# Designing a nanobody against an Enterococcus fructose-subfamily PTS IIA component

The target is the IIA component of an Enterococcus fructose-subfamily PTS system, possibly a single domain of it.

Target sequence: MITEEYIFVDSLLKNKAEALSFLAKESKRQGDATNVSEVEAAFILREEQGSTGMMDGFAIPHAKSSVIRRPFISVIKLREAIDWDSLDGQKIHTIIAMFIPENEAGTTHLTILSQVARMLMKEEFKKAIQAATSKTAVLQAMNQYLEGN

Starting nanobody (both chains are numbered sequentially): DVQLVESGGGLVQAGGSLRVSCAASGRLSSNIIMGWFRQAPGKEREFVAAIDWSGGNTYYADSVKGRFTISRDSAKNTVYLQMNSLKPEDTAVYYCAALEITGDSGDSSFGLTTYWGQGTQVTVSS

Here is the predicted structure of the unmutated complex.
């Protein structure tokens, strides 16, 4: 579901559009999507239905598309926080992005999004991510707190 | 659509207790998290507590752990926040929120949809 190849620390992205574009490009570069523009459009379409900026500096953008080959998660820790129109008005320092194939949207999407949403309610997780400075530390925190309930 | 109505706010002395309630109307899916945010004057809105509607797992901000208890009454579609050992810094408008997770299109959004109540004022005097 998540690997170090999709974890980016100390990243410089200037705004939401740049972050979504980066995520789309990475998904194709790593062979998990077949078309950058369609992945990017899927992220934008979801954002237009309501901001994915959550709380305490986290955003959870997600894309559903037929050009996404498998479900996976990407994490970006930003060097400088950016605006994402979040629930609590805070700028975003950590992006947890979810990529969902069109044929798995009904079951996989509910499971993944549900797990991530619950994880963001846990203070211990948010502290662990904020303290993590390496891809390995971020991966460990993600794996420790990604559990169904 | 889900509609949320808070009640139970008021004025209380430091060290006292208060319970706020949030009644939900409309169609509730089983994949919903309900909870509370608060906003003090001049500050950003912050997370307080949440409860999974199915399963009953609870989540708390560090600032309220041990003092606040969130619970639900499924028969009344109501969430409660019991606030004990109140401090002046707990003074805020308390907003009920619901986070509904959907995978289908229809009229509902793909993904996570947030619903907000109107807020109820809690004032803790020194």
């Amino acid at each position: 579901m998540i690997t170090e190849e999709y974890i980016f620390v100390d990243s410089l992205l200037k705004n939401k559009a740049e972050a979504l574009s980066f995520l789309a490009k990475e998904s194709k570069r790593q062979g998990d999507a077949t078309n950058v523009s369609e992945v990017e459009a899927a992220f934008i379409l979801r954002e237009e239905q309501g901001s994915t900026g959550m709380m305490d500096g986290f955003a959870i953008p997600h894309a559903k598309s037929s050009v996404i080959r498998r479900p996976f998660i990407s994490v970006i820790k930003l060097r400088e926080a950016i605006d994402w129109d979040s629930l609590d008005g805070q700028k975003i320092h950590t992006i947890i992005a979810m990529f969902i194939p069109e044929n798995e949207a009904g079951t996989t999407h509910l499971t993944i999004l549900s797990q991530v949403a619950r994880m963001l309610m846990k203070e211990e997780f948010k502290k662990a991510i904020q303290a993590a400075t390496s891809k390995t530390a971020v991966l460990q925190a993600m794996n420790q707190y990604l559990e169904g309930n | 659509d889900v509609q949320l109505v808070e009640s139970g706010g008021g004025l209380v002395q430091a060290g006292g207790s208060l319970r706020v309630s949030c009644a939900a109307s409309g169609r509730l899916s089983s994949n919903i998290i309900m909870g509370w945010f608060r906003q003090a004057p001049g500050k950003e809105r912050e997370f307080v507590a949440a409860i999974d509607w199915s399963g009953g797992n609870t989540y708390y901000a560090d600032s309220v752990k041990g003092r606040f208890t969130i619970s639900r009454d499924s028969a009344k579609n109501t969430v409660y926040l019991q606030m004990n050992s109140l401090k002046p810094e707990d003074t805020a408008v308390y907003y009920c929120a619901a986070l509904e997770i959907t995978g289908d299109s229809g009229d509902s959004s793909f993904g996570l949809t947030t619903y907000w109540g109107q807020g109820t004022q809690v004032t803790v005097s020194s």

All structures and binding outcomes here are computed predictions, not laboratory measurements.

## 1. G111L

The first swap is G111L in CDR3, and the resulting binder is predicted to be looser than the running best, the starting design. Glycine lies lightly against target R46, H62, H109 and L113, while leucine only brushes the last two. Next door, binder F110 loses its backbone hydrogen bond to target Q49, so the added bulk may disturb the loop.

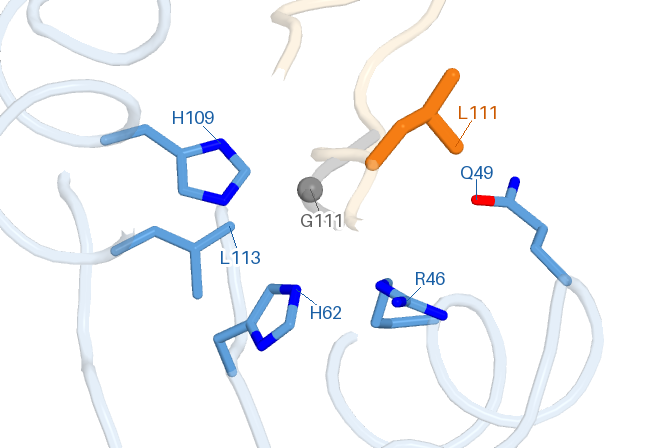
G111L beside target R46, Q49, H62, H109 and L113, with the old side chain gray, the new one orange and target residues blue, as in all close-ups. Here and below, any dashes link polar atoms that lie close in one sampled model; the text counts only contacts that most of the models share.

## 2. S54I, G55D and T102E

Variant S54I/G55D/T102E shows a predicted gain in affinity and becomes the running best. In CDR2, I54 just reaches target R118, while D55, like the glycine before it, finds no lasting partner. In CDR3, T102E trades a backbone hydrogen bond to target H109 for a faint touch on L110. Binder L112 gains nonpolar contact with target I60 and L113, which may help, but no single swap can take the credit.

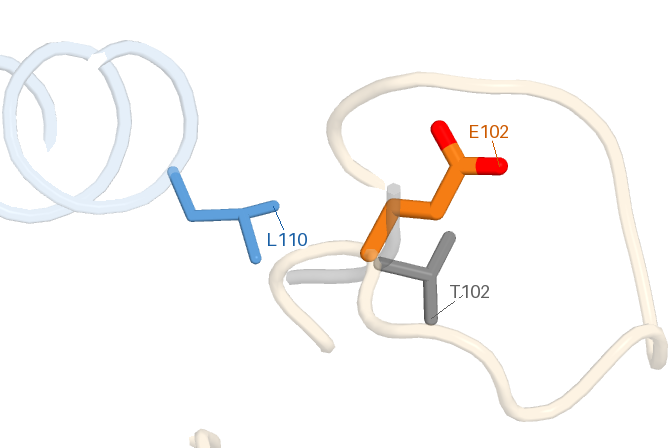
T102E beside target L110.

## 3. F110G

F110G is expected to render the binder less potent than the running best. This CDR3 phenylalanine rests against target H62, K64, I100 and H109, and its backbone hydrogen-bonds to R46. Glycine keeps only a trace of the H109 contact. A new backbone bond from binder S108 to target K64 apparently cannot replace the ring's broad surface.

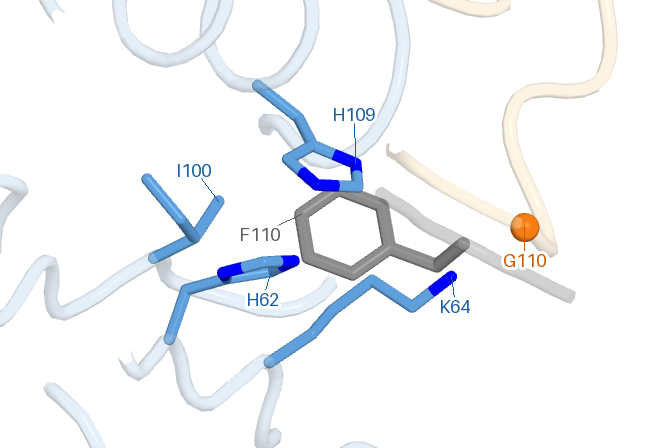
F110G with target H62, K64, I100 and H109.

## 4. G111Q

According to the prediction, G111Q makes the binder worse at holding the target. Glutamine reaches target Q49 but gives up glycine's light contacts with R46, H62 and L113. A polar side chain thus fails like the greasy one, suggesting that the loop needs glycine's small size or backbone freedom.

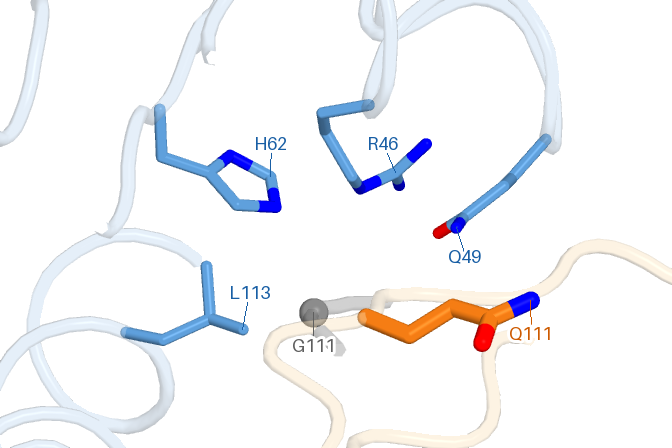
G111Q with target R46, Q49, H62 and L113.

## 5. D52Q, I101W and G111V

With D52Q, I101W and G111V, the modelled binder is far looser than the running best. Its placement is too uncertain for new contacts to be read. The swaps remove the charge that pairs binder D52 with target R118, put a bulky ring where binder I101 meets target L113 and S114, and replace the CDR3 glycine. Any of these could be responsible.

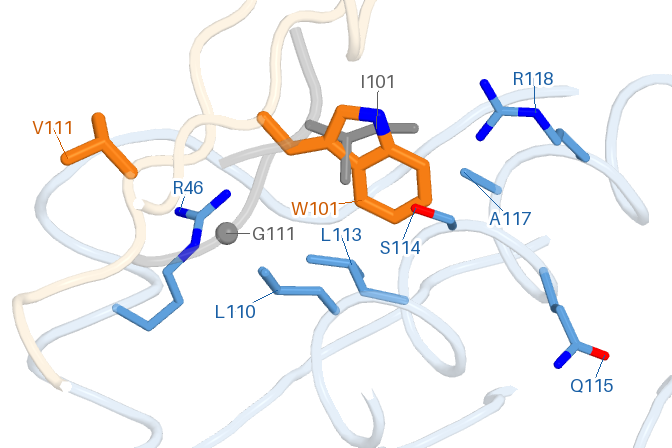
I101W and G111V laid onto the earlier design's pose, near target R46, L113, S114 and R118.

## 6. I101D and T114V

Variant I101D/T114V gains computed affinity and is carried forward. At binder position 101, nonpolar contact with target L113 and S114 gives way to a hydrogen bond with S114, whose hydroxyl suits a carboxylate. Binder V114, also in CDR3, keeps threonine's contact with target L87 and is a greasier match for it.

Binder N31 loses its hydrogen bonds to target S114 and R118, but binder I32 settles against S114, I54 lies against R118, and D55 forms a salt bridge to that arginine. The benefit may come from this wider rearrangement, and the two swaps' shares are unknown.

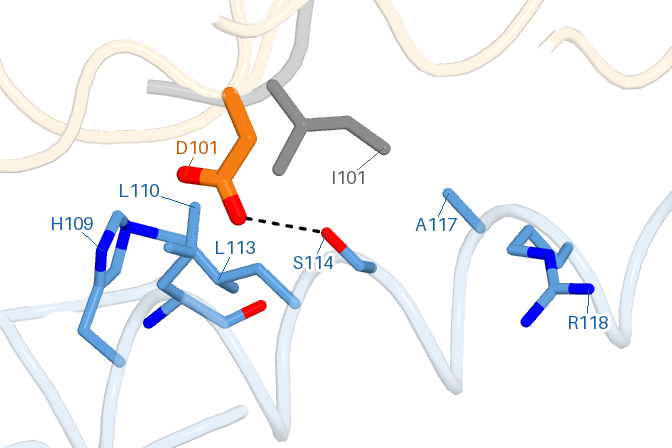
I101D with target L110, L113, S114 and R118.

## 7. G103S and L112W

G103S and L112W, both in CDR3, are predicted to leave the binder far less potent. Serine adds a hydrogen bond to target H109 where glycine had no regular contact. Tryptophan reaches target L113, S114 and A117 but loses leucine's contacts with I60 and H62, including a backbone bond to H62. Binder D101 also lets go of target S114. The large ring may displace the loop, though it is not tested alone.

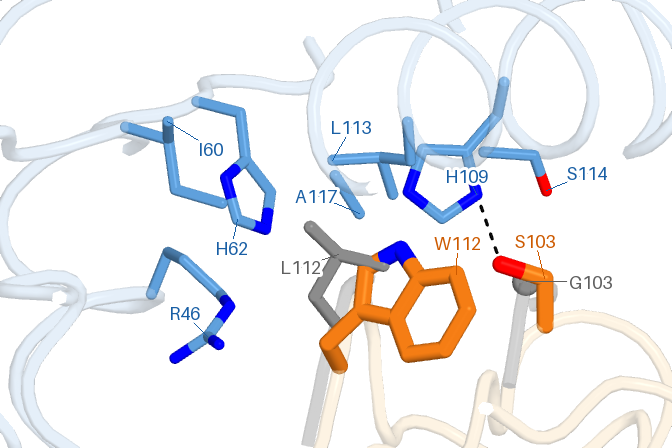
L112W and G103S with target I60, H62, H109, L113, S114 and A117.

## 8. Y59Q

According to the prediction, Y59Q makes the binder about as good at holding the target, and the running best stays. In this CDR2 position, glutamine keeps tyrosine's contact with target M121 and adds a hydrogen bond to E123. Binder A50 and N57 also engage target M121, while binder F47 loses it. The exchanges seem to cancel, so the ring appears dispensable.

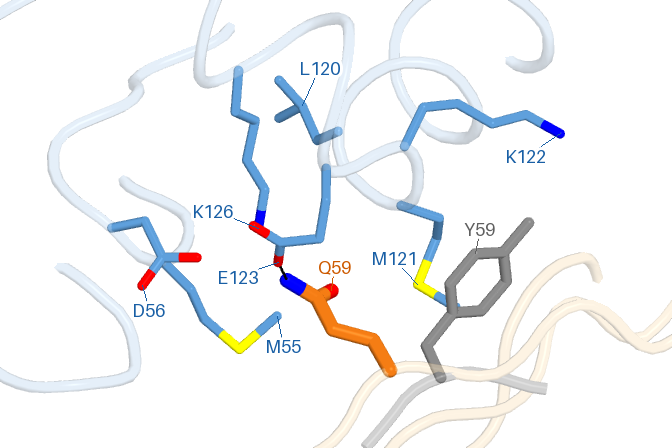
Y59Q with target M121, K122 and E123.

## 9. I32F, D101K and G103K

Combining I32F, D101K and G103K gives a binder predicted to be far looser, with no reliable placement on the target. Binder I32 in CDR1 and D101 both meet target S114 in the running best, while G103 has no settled partner. Enlarging the first and reversing the charge of the second could upset that site, but the three effects cannot be separated here.

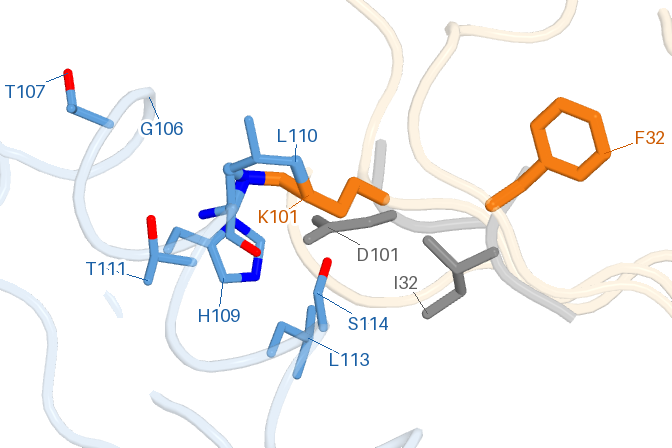
D101K and I32F near target L110, T111, L113 and S114.

## 10. G111V

Variant G111V shows a large loss in predicted affinity, and its position on the target is unresolved. Glycine lies close to target R46, H62 and L113, where a branched valine may be too crowded or too stiff. Since this swap is so damaging alone, it could also account for step 5, leaving its companions there unjudged.

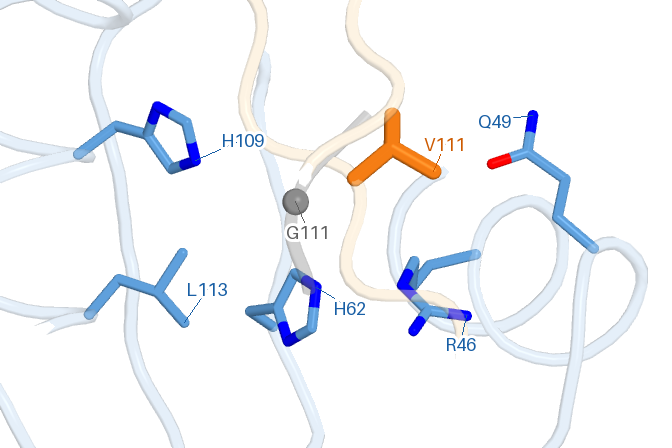
G111V near target R46, H62 and L113.

## 11. I32F

I32F alone is expected to render the binder far less potent. Isoleucine sits against target S114, whereas phenylalanine keeps no consistent contact. Binder I54 and D55 also lose target R118, so the ring may disturb how CDR1 and CDR2 meet this helix. It could be enough to explain step 9.

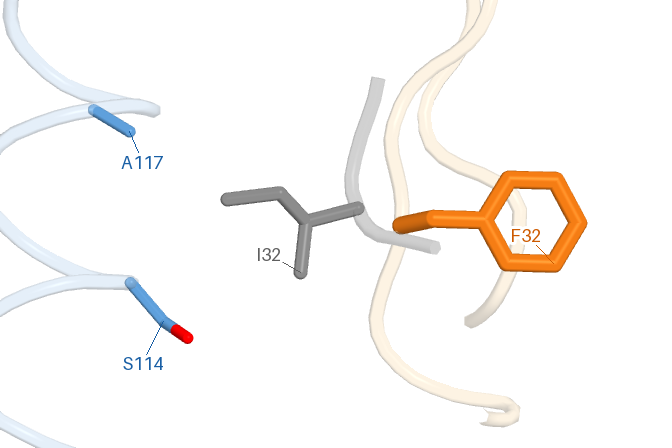
I32F with target S114 and A117.

## 12. I54A and L99R

According to the prediction, I54A with L99R makes the binder much worse at holding the target, and no dependable complex emerges. Alanine shortens the side chain lying against target R118. Arginine puts a long, charged group in CDR3 where leucine only grazes target A117, a nonpolar spot. Either change could be costly.

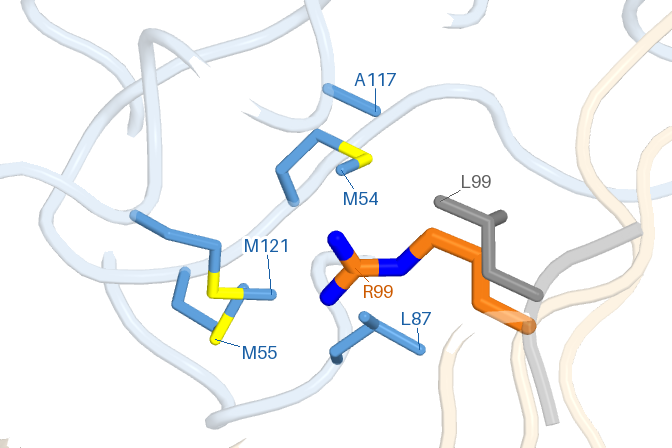
L99R near target M54, M55, L87, A117 and M121.

## 13. T113F

With T113F in CDR3, the modelled binder is tighter and becomes the running best. Threonine hardly reaches target R46, while phenylalanine lies against both R46 and Q49. A flat ring suits the long side chains of arginine and glutamine, and this added surface probably drives the gain. Binder Y59 also picks up a hydrogen bond to target K122, although binder F110 loses its backbone bond to target R46.

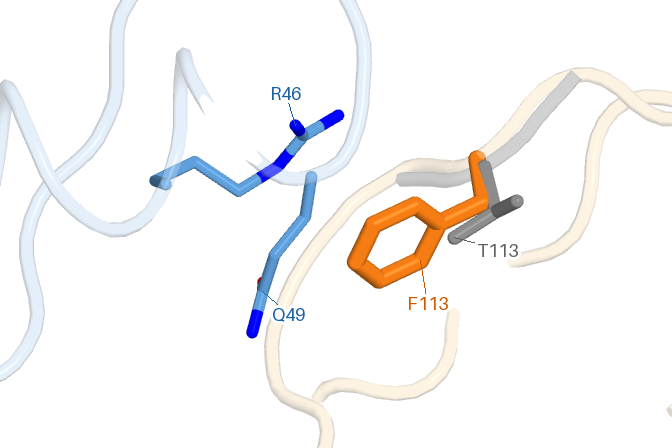
T113F with target R46 and Q49.

## 14. I32Q and F110I

Variant I32Q/F110I suffers a large loss in computed affinity. Glutamine drops isoleucine's contact with target S114. Binder I110 meets target K64 and H109 but misses H62, A63, I100 and L113, which the phenylalanine covers. Both positions have already proved sensitive alone, so both swaps may contribute.

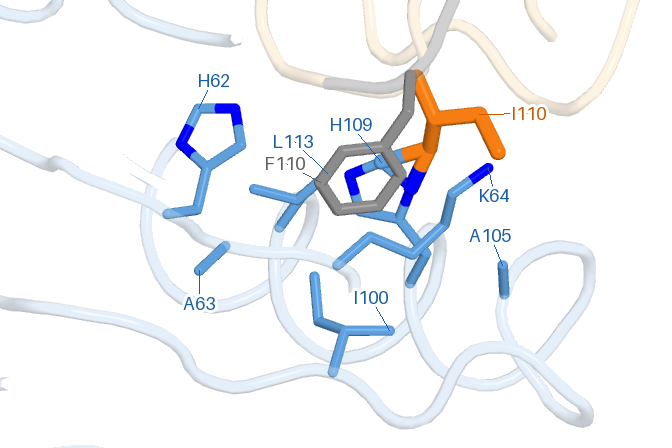
F110I with target H62, A63, K64, I100, H109 and L113.

## 15. D101I and F110S

D101I and F110S are predicted to make the binder far less potent. Restoring isoleucine exchanges hydrogen bonds to target T111 and S114 for nonpolar contact with L113 and S114. Serine only skims target H109 and L113, leaving the ring's site largely uncovered. The binder shifts on the target, and its I32, I33 and I54 lose contacts. Two anchors go at once, so neither can be blamed alone.

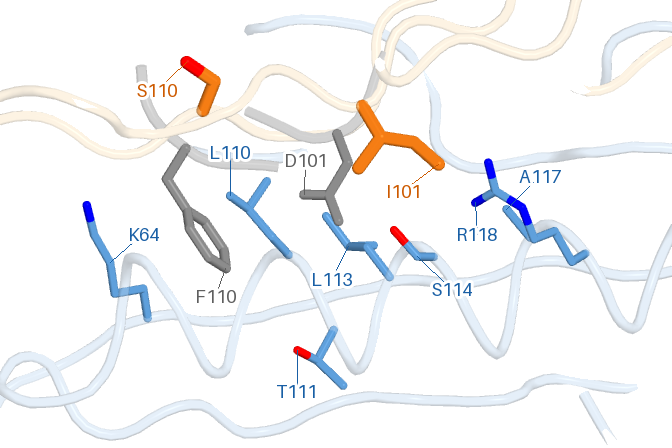
F110S and D101I with target K64, T111, L113 and S114.

## 16. D52T and I54Q

According to the prediction, D52T with I54Q makes the binder worse at holding the target. Threonine still touches target R118 but cannot form aspartate's salt bridge, and glutamine makes weaker contact with it than isoleucine does. The pair suggests that R118 favors both a countercharge and nonpolar cover, though their separate value is unknown.

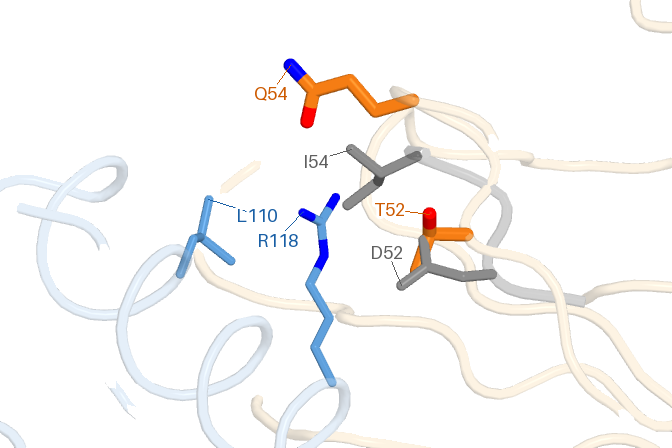
D52T and I54Q with target L110 and R118.

## 17. F113M

F113M yields a binder predicted to be about as tight as the running best, and it is not kept. Methionine retains target Q49 but loses R46, while binder F110 regains backbone hydrogen bonds to both. These may compensate, so a sizeable nonpolar side chain seems to serve here even without a ring.

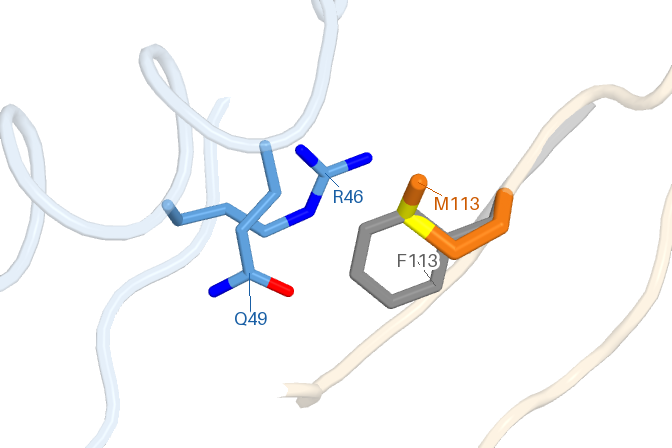
F113M with target R46 and Q49.

## The final design

The best design comes from step 13 and carries S54I, G55D, I101D, T102E, T113F and T114V. It is predicted to bind far better than the start, with a confidently modelled interface.

Final sequence: DVQLVESGGGLVQAGGSLRVSCAASGRLSSNIIMGWFRQAPGKEREFVAAIDWIDGNTYYADSVKGRFTISRDSAKNTVYLQMNSLKPEDTAVYYCAALEDEGDSGDSSFGLFVYWGQGTQVTVSS

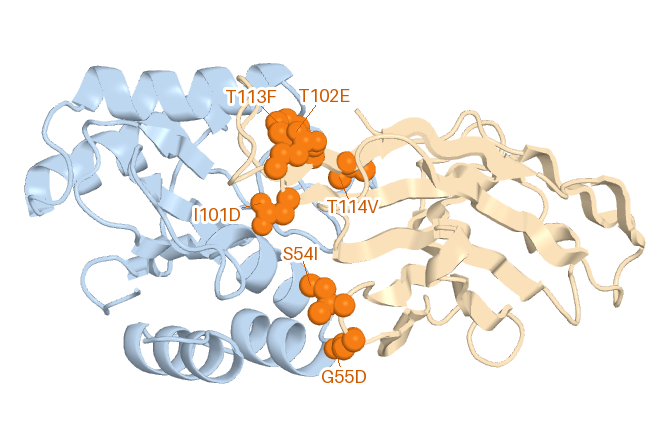
The final complex, with the target pale blue, the binder pale orange and side chains that differ from the start as orange spheres.

## What this target wants

The predictions favor a CDR3 with an aromatic ring at binder position 110, covering target H62, A63, K64, I100 and L113. They favor glycine at binder 111, leucine at 112 against target H62, L113 and A117, and phenylalanine or methionine at 113 beside target Q49. Binder V114 and framework F37 cover target L87.

Along the target's S114–M121 helix, the favored binder has I32 against S114 and D101 hydrogen-bonding to S114 and nearby T111. Target R118 is met by acidic binder D52 and D55 and nonpolar I33 and I54, although the support for individual residues here comes mostly from combined swaps. Target M121 is covered by binder I33, F47 and Y59, the last of which can be glutamine.

The predictions argue most clearly against replacing binder G111, shrinking F110 or putting phenylalanine at 32. With less certainty, they also disfavor tryptophan at binder 112, arginine at 99, and removing the charge and nonpolar cover around target R118.